# Nanobody swaps against a bacterial PhoU domain-containing protein

The target was a bacterial PhoU domain-containing protein: MLNKLPLLKPLIDIPRMSELAQSMVKDALDAFVRRDVDLARDVGQRDEELDLLRDQIFRELLTYMHAPSIGPDTIDRGIYLILVSRHLERIGDHASNIAENVAFLVEGRIVRHQKEEWWEEKDS

The starting nanobody: EVKLVESGGGLVQPGGSLRLSCAASGSTVRFYLMGWYRQTPGKQRDLVADILISGIAMYGDSVKGRFTISRDNTKNTVYLQMNSLKPEDTAVYYCYGKDSSHNHYWGQGTQVTVSS

This is the structural model for those sequences.
């Protein structure tokens, strides 16, 4: 395999973002069925990572699309990848909402007011 | 000030193993992404592997199945276990971290040489 092109970092991060979102959905549903608050909190922490990945992908794609030697097909591809990352983030948001409801059901907390990050453990 | 400090590089025969470590010293900056890049002279830096706080890792195609990345979030440390080393793996290996403000942090690099 000669002269492979370097991987574009967002092409690595999109599949990872998808894997993260899928794992969040699975674990949110498992946490709901099992009333597992620790697993629910872990889903909330992963949602923060998903948001950071979306931000990273956006920043990288903007840099890529502003490169002086870029062609028009690359701009279209960059926009498409941004839209894909938004959809993956929305999937993660739904999983996080399910996990938040598990924490409320089991611990009786009102997390929708967000005085504290519902997934962070308090000093006790 | 935060510094990334690599260790574990060196000379090894083909087929051998090395374990690289990289610890963040200084403040309590949390890296949501940590990993390793490598560079040979005259070439650009290539992703070897990186890993999220959640433990989801990605690998470059040439190292899949041979290298394993892991991290210890309590020590703010990332590890790279390199098995079945080939002469093509000879490079300077750089530790990499990215914080939640998207600041980039690079180590000084550690040399890995694979030769018979």
């Amino acid at each position: 395999m000669l002269n492979k092109l370097p991987l574009l970092k967002p092409l690595i991060d999109i599949p990872r973002m998808s894997e993260l979102a899928q794992s969040m959905v699975k674990d949110a549903l498992d946490a709901f069925v099992r009333r597992d608050v620790d697993l629910a909190r872990d889903v909330g922490q992963r949602d923060e990572e998903l948001d950071l990945l979306r931000d990273q992908i956006f920043r990288e794609l903007l840099t890529y699309m502003h490169a002086p030697s870029i062609g028009p097909d690359t701009i279209d591809r960059g926009i498409y990848l941004i839209l894909v990352s938004r959809h993956l983030e929305r999937i993660g948001d739904h999983a996080s909402n399910i996990a938040e409801n598990v924490a409320f059901l089991v611990e009786g907390r009102i997390v929708r007011h967000q005085k504290e990050e519902w997934w962070e453990e308090k000093d006790s | 000030e935060v510094k990334l400090v690599e260790s574990g590089g060196g000379l090894v025969q083909p087929g051998g193993s090395l374990r690289l470590s990289c610890a963040a010293s200084g403040s309590t900056v949390r890296f949501y992404l940590m990993g390793w890049y490598r560079q040979t002279p005259g070439k650009q830096r290539d992703l070897v592997a990186d890993i999220l706080i959640s433990g989801i890792a990605m690998y470059g195609d040439s190292v899949k199945g041979r290298f394993t990345i892991s991290r210890d979030n309590t020590k703010n440390t990332v590890y790279l276990q390199m098995n079945s080393l080939k002469p093509e793996d000879t490079a300077v290996y750089y530790c990499y971290g990215k914080d939640s403000s998207h600041n980039h942090y690079w180590g000084q690099g550690t040399q890995v040489t694979v030769s018979s």

All structures and effects here were computed, and none was confirmed by experiment.

## Step 1: I53M and I56W

With I53M and I56W, both in the binder's CDR2 loop, predicted binding was far weaker. Numbering each chain sequentially, binder Ile53 had made a backbone hydrogen bond with target Glu49, while Ile56 lay against target Arg16, Glu19 and Leu20. The variant could not be placed reliably. Tryptophan may have been too bulky, but neither swap was tested alone, and the starting design remained the parent sequence.

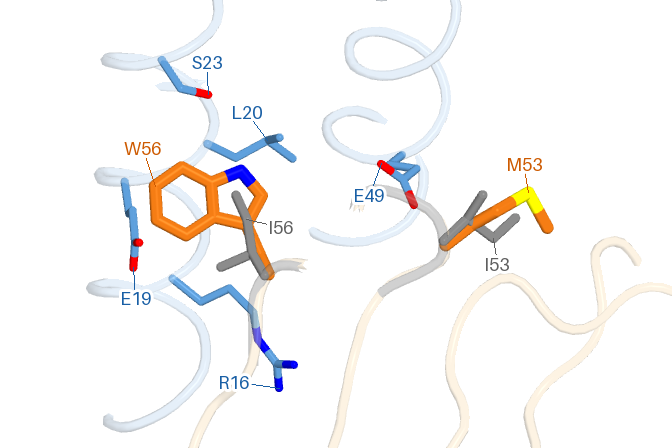
I56W and I53M overlaid on the earlier pose near target Arg16, Glu19, Leu20 and Glu49, with old side chains gray, new ones orange and target residues blue. Here and below, any dashes link polar atoms that lie close in one sampled model; the text goes by what most predictions agree on, which may be fewer bonds.

## Step 2: K98R

Predicted affinity rose with K98R in CDR3. Binder Lys98 had touched and hydrogen-bonded to target Gln56. Arginine stayed against Gln56 without that bond and formed a salt bridge with target Asp13, which probably outweighed its closeness to the positive target Arg16. The pose also shifted, costing binder Tyr32 its hydrogen bond to target Gln56 and binder Asp50 its salt bridge to target Lys9. K98R entered the parent sequence.

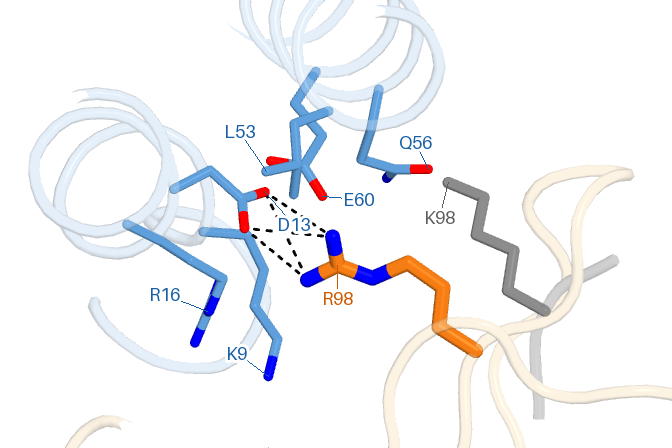
K98R with target Asp13, Arg16 and Gln56.

## Step 3: L33I and S54F

Pairing L33I in CDR1 with S54F in CDR2 was computed to be highly unfavorable, and both were dropped. Binder Leu33 had rested on target Arg16, and Ser54 had touched target Arg46 and hydrogen-bonded to Glu49. No dependable pose emerged. Phenylalanine has no hydroxyl to offer a carboxylate, a possible cause, though the branching of Ile33 could also have mattered.

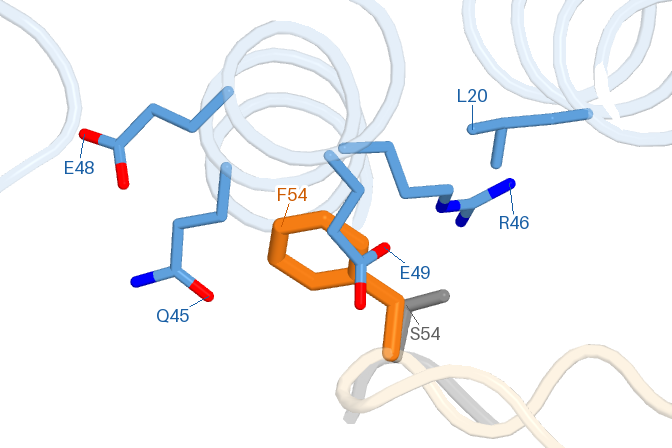
S54F superimposed on the earlier pose beside target Arg46 and Glu49.

## Step 4: I53G and I56H

The CDR2 swaps I53G and I56H made predicted binding stronger. Binder Ile56 had only grazed target Glu19, Leu20 and Ser23. Histidine settled against Glu19 and Leu20 and hydrogen-bonded to target Arg16 and Ser23, while binder Gly53 preserved the backbone bond with target Glu49. A polar ring plausibly suited this partly charged helical surface, although glycine's flexibility may have contributed. Both swaps were carried forward.

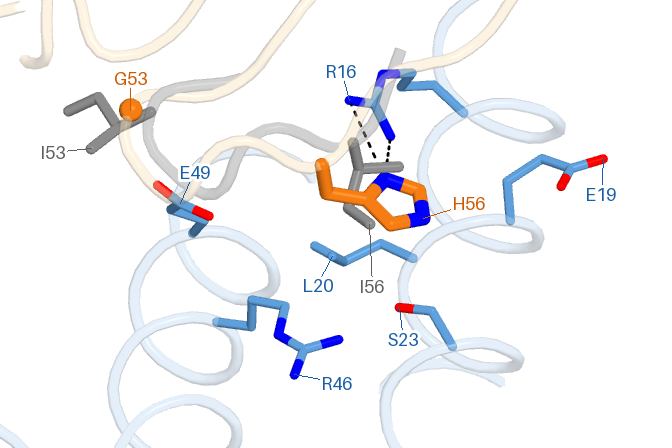
I56H and I53G among target Arg16, Glu19, Leu20, Ser23 and Glu49.

## Step 5: D50Q and I51F

Predicted affinity fell sharply with D50Q and I51F in CDR2. Binder Asp50 had formed a salt bridge with target Arg16, which binder Ile51 scarcely reached. Neutral glutamine could not preserve that charge pair, and phenylalanine added bulk next door. Either might explain why no convincing complex was found, and the parent sequence stood.

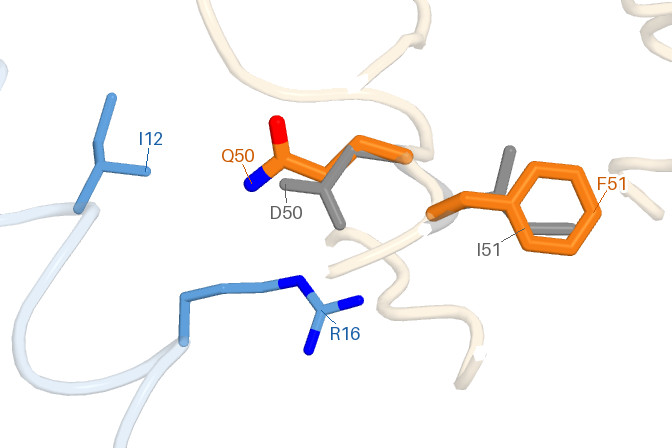
D50Q and I51F laid onto the earlier pose near target Ile12 and Arg16.

## Step 6: L33D and R98E

The predicted effect of L33D in CDR1 and R98E in CDR3 was strongly negative, so neither was kept. Binder Leu33 had been only marginally in touch with target Arg16, but Arg98 had paired with target Asp13. The variant's placement was uncertain. Reversing the charge presumably broke that pairing, and an aspartate in place of hydrophobic leucine may have added to the cost.

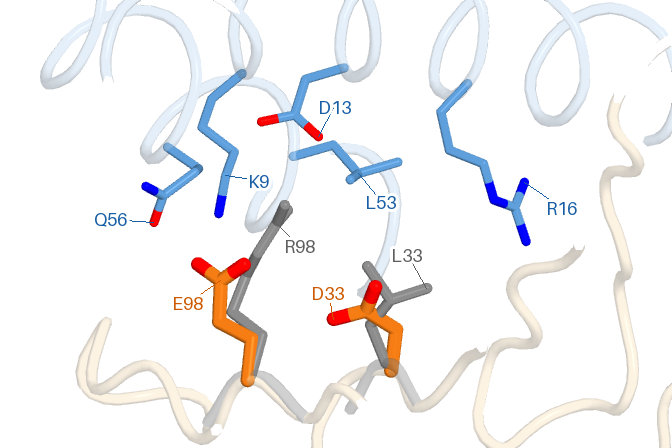
R98E and L33D overlaid on the earlier pose with target Asp13, Arg16 and Gln56.

## Step 7: L52I

On its own, L52I in CDR2 left predicted binding far weaker and was discarded. Binder Leu52 had nestled among target Arg16, Leu20 and Glu49, whereas the isoleucine variant had no reliable pose. These side chains are the same size, but isoleucine branches closer to the backbone, which suggests that the site was sensitive to shape.

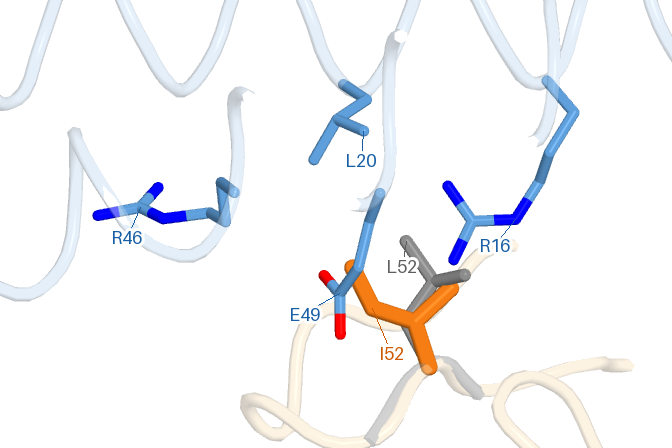
L52I set onto the earlier pose among target Arg16, Leu20 and Glu49.

## Step 8: Y32S and I51D

Together, Y32S in CDR1 and I51D in CDR2 were computed to be very unfavorable. Binder Tyr32 had leaned on target Leu52, and Ile51 had just brushed target Arg16. Serine removed the aromatic surface, while aspartate put a charge at a position that usually faces a nanobody's core. Without a trustworthy pose, either explanation remained a guess. The parent sequence was unchanged.

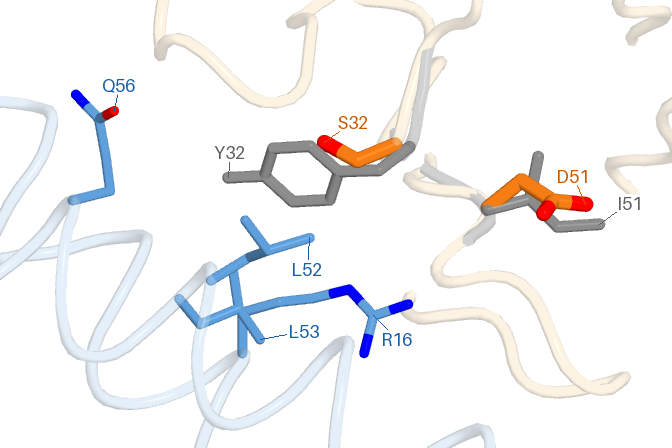
Y32S and I51D superimposed on the earlier pose near target Arg16, Leu52 and Gln56.

## Step 9: S100Q and H102F

With S100Q and H102F in CDR3, predicted affinity rose. Binder His102 had lain against target Asp55, Gln56 and Arg59, hydrogen-bonding to Gln56. Phenylalanine covered the same residues, added target Leu52 and made a backbone hydrogen bond with Gln56. Binder Ser100 had skimmed target Leu52, and Gln100 found no lasting partner.

Elsewhere, binder Tyr32 regained its hydrogen bond to target Gln56, and binder His104 moved its own from Gln56 to target Glu60. The contacts hint at better hydrophobic packing by Phe102, but the swaps were not separated. Both joined the parent sequence.

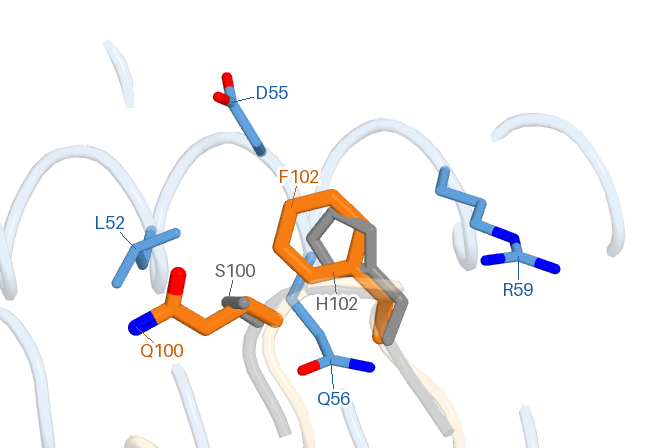
H102F and S100Q with target Leu52, Asp55, Gln56 and Arg59.

## Step 10: Y32L and M58R

Y32L in CDR1 and M58R in CDR2 had a large negative predicted effect and were set aside. Binder Tyr32 had contacted target Leu52, Leu53 and Gln56, while Met58 lay along target Arg16 and Glu19. No clear binding mode remained. Leucine could not supply tyrosine's hydrogen bond, and the new arginine may have been repelled by target Arg16.

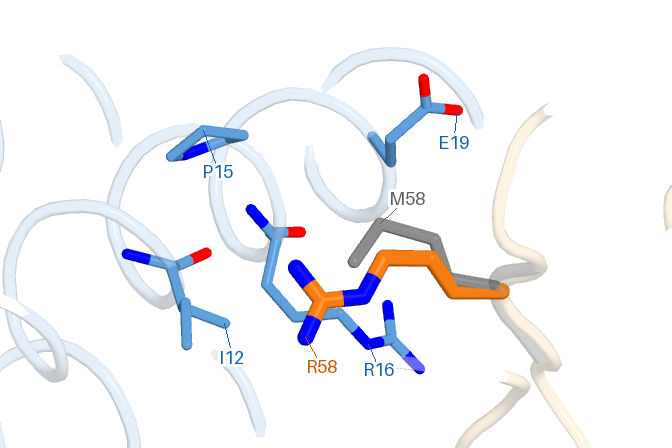
M58R laid onto the earlier pose beside target Ile12, Arg16 and Glu19.

## Step 11: H56I and H104Q

Predicted binding was weaker after H56I in CDR2 and H104Q in CDR3. The binder's restored Ile56 still touched target Leu20 and Arg46, but lacked histidine's hydrogen bonds to target Arg16 and Ser23 and its contact with Glu19. Binder Gln104 retained the contacts with target Lys9 and Glu60 and added a hydrogen bond to Lys9. Position 56 therefore seemed the likelier source of the loss. Neither swap was kept.

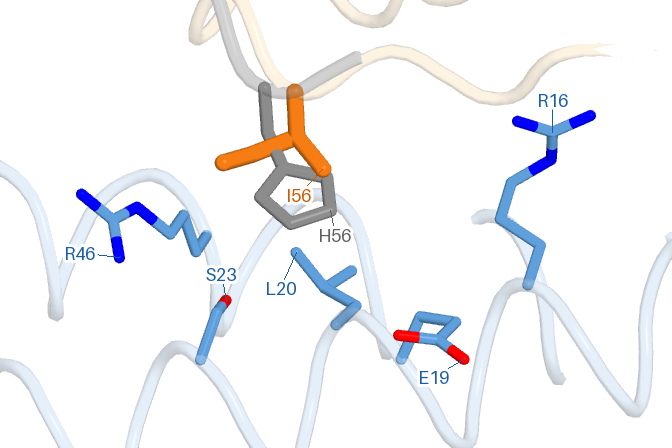
H56I facing target Arg16, Glu19, Leu20, Ser23 and Arg46.

## Step 12: Y32M and D50L

Combining Y32M in CDR1 with D50L in CDR2 made predicted affinity fall steeply, leaving the parent sequence in place. The swaps removed the binder's Tyr32 hydroxyl, which had bonded to target Gln56, and its Asp50 carboxylate, which had paired with target Arg16. The complex could not be modelled with confidence, perhaps because hydrophobic replacements satisfied neither polar partner.

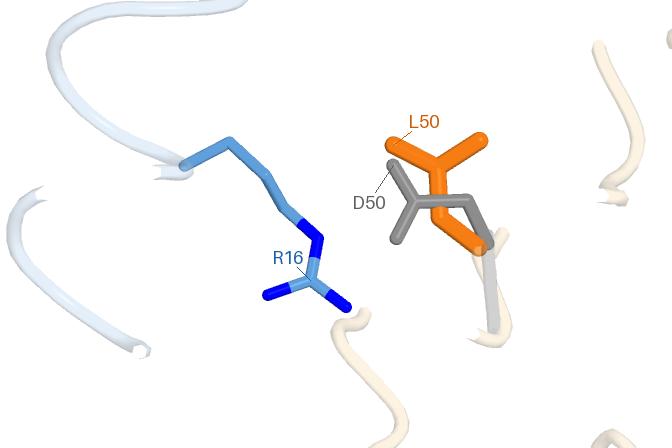
D50L overlaid on the earlier pose next to target Arg16.

## Step 13: L52F

The single CDR2 swap L52F was computed to be unfavorable and was not adopted. Binder Phe52 met target Arg16, Leu20 and Glu49, just as leucine had, so its own contacts did not explain the result. Binder Tyr32 did lose touch with target Leu53, possibly because the larger ring disturbed the neighboring fit.

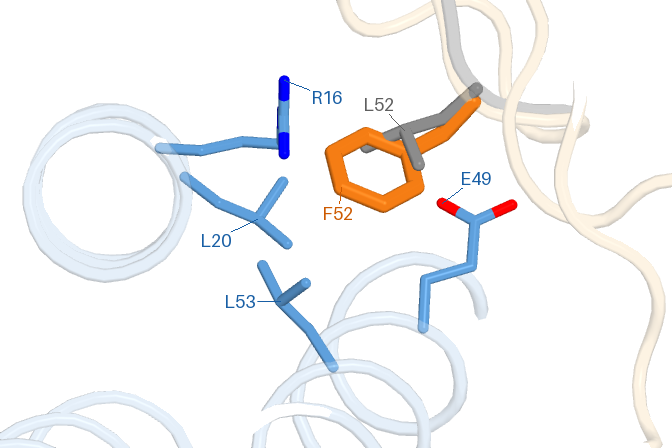
L52F among target Arg16, Leu20, Glu49 and Leu53.

## Step 14: Y32M and G53Y

Predicted binding became much weaker with Y32M in CDR1 and G53Y in CDR2, and both were rejected. Binder Tyr32 had engaged target Leu52, Leu53 and Gln56, and Gly53 had bonded through its backbone to target Glu49. The new pose was too uncertain to interpret. Losing the Tyr32 hydrogen bond or crowding the loop at position 53 could each have played a part.

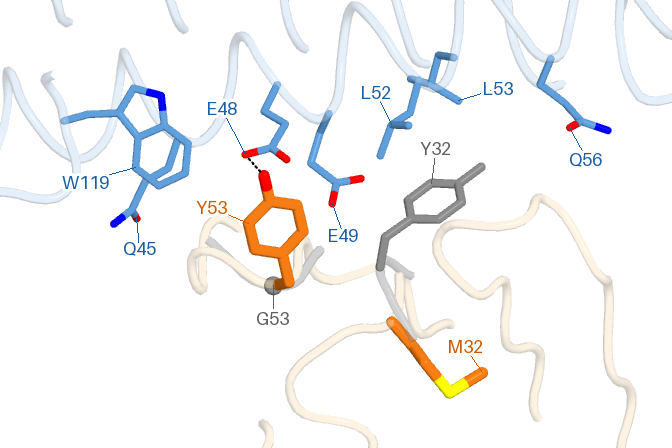
G53Y and Y32M with target Glu49, Leu52, Leu53 and Gln56.

## Step 15: L52Y and F102L

For L52Y in CDR2 with F102L in CDR3, the predicted effect was severely negative. Binder Leu52 had fitted against target Arg16, Leu20 and Glu49, while Phe102 spanned target Leu52, Asp55, Gln56 and Arg59. No credible pose was obtained. Tyrosine may have overfilled the first site, or leucine underfilled the second. The parent sequence stayed as it was.

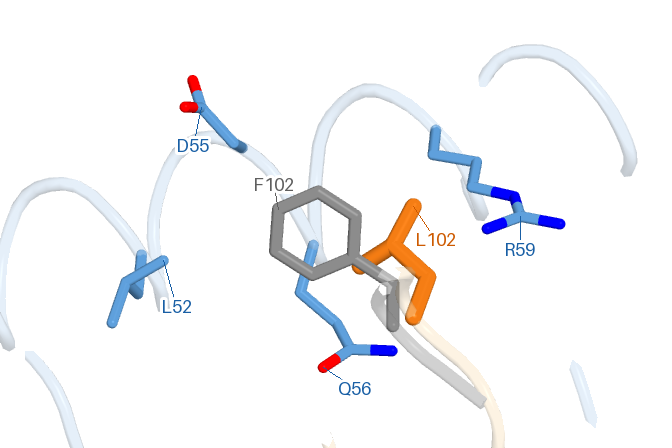
F102L set onto the earlier pose by target Leu52, Asp55, Gln56 and Arg59.

## Step 16: Y32F

Predicted affinity fell a long way with Y32F in CDR1. The binder's ring still rested on target Leu52 and Leu53, but without the hydroxyl its hydrogen bond to target Gln56 was gone. Binder Phe102 also lost its backbone bond with Gln56 and its contact with target Leu52. A new bond from binder Arg98 to Gln56 evidently did not compensate. The hydroxyl appeared to help organize this whole patch, and tyrosine was retained.

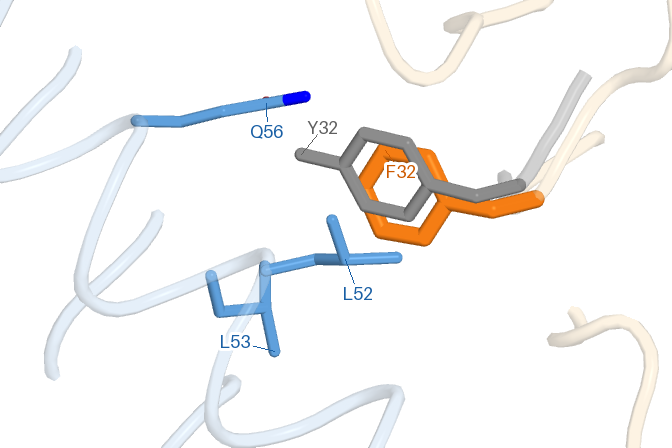
Y32F against target Leu52, Leu53 and Gln56.

## Step 17: L33T and G53L

The swaps L33T in CDR1 and G53L in CDR2 were computed to be strongly unfavorable and went no further. Binder Leu33 had made only glancing contact with target Arg16 and Leu53, and Gly53 had supplied its backbone bond to target Glu49. These contacts did not explain why the variant lacked a reliable pose, particularly as isoleucine had once been accommodated at binder position 53.

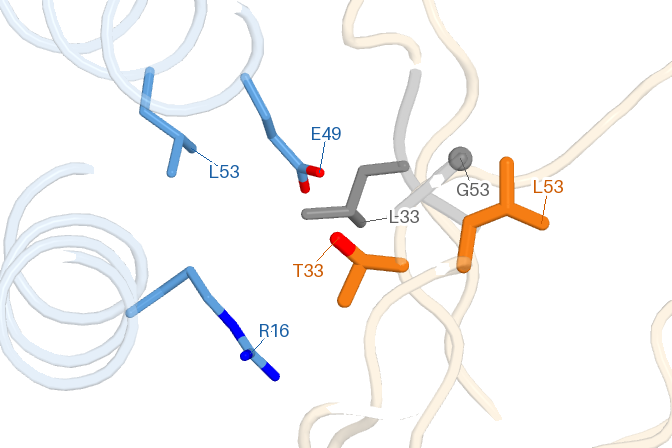
G53L and L33T superimposed on the earlier pose near target Arg16, Glu49 and Leu53.

## Step 18: R98E

Tested alone, R98E in CDR3 made predicted binding far weaker. Binder Arg98 had bridged to target Asp13 and touched Gln56. Glutamate paired with target Lys9 instead, but sat near the negative target Glu60. Hydrogen bonds from binder Tyr32 to target Gln56, and through the backbone between binder His56 and target Arg16, also disappeared. The new salt bridge apparently could not offset the repulsion and these losses, so Arg98 stayed.

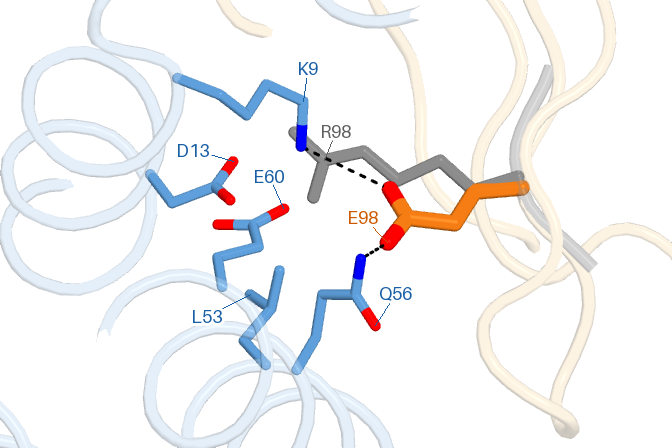
R98E with target Lys9, Asp13, Gln56 and Glu60.

## Step 19: S54K

The predicted effect of S54K in CDR2 was negative, and serine was kept. Binder Lys54 maintained the backbone bond with target Glu49 and gained a hydrogen bond to target Gln45. However, it lost serine's side-chain bond to Glu49 and formed no salt bridge in return. Binder Asp50, Leu52 and His56 also gave up contacts with target Arg16, suggesting that the long side chain unsettled the loop.

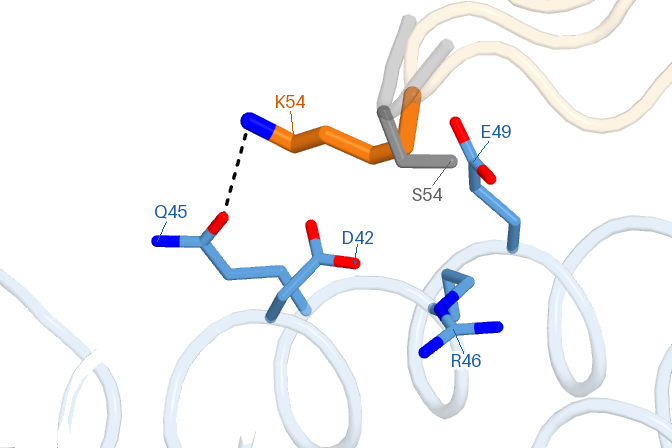
S54K beside target Gln45, Arg46 and Glu49.

## The final design: I53G, I56H, K98R, S100Q and H102F

The best design came from step 9, and its predicted binding was far stronger than that of the starting nanobody, with a confidently modelled interface.

Its sequence: EVKLVESGGGLVQPGGSLRLSCAASGSTVRFYLMGWYRQTPGKQRDLVADILGSGHAMYGDSVKGRFTISRDNTKNTVYLQMNSLKPEDTAVYYCYGRDQSFNHYWGQGTQVTVSS

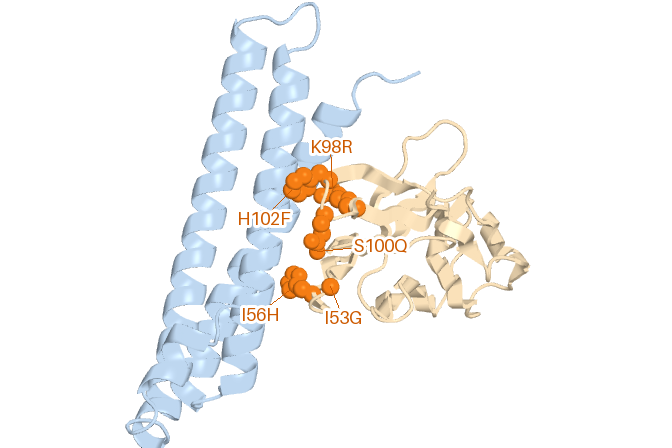
The whole final complex, with the target pale blue, the binder pale orange and side chains that differ from the start as orange spheres.

In CDR2, the predictions favored a close, partly polar fit to the target's helices: an acidic Asp50 for target Arg16, Leu52 against target Leu20, and a small hydroxyl at Ser54 for target Glu49. They also favored Gly53 together with His56, whose polar ring lay by target Arg16, Glu19 and Ser23. Binder Met58 added packing nearby, though it and Asp50 were only changed alongside other residues.

In CDR1 and CDR3, they favored Tyr32, with its ring on target Leu52 and Leu53 and its hydroxyl at Gln56, and a long, positive Arg98 reaching target Asp13. Aromatic Phe102, introduced with Gln100, covered the target helix from Leu52 to Arg59.

The clearest things to avoid, by these predictions, were removing the binder's Tyr32 hydroxyl, reversing the charge at 98, reshaping or enlarging its Leu52, and replacing Ser54 with lysine. Even conservative swaps called for caution, since Y32F and L52I each carried a large predicted cost.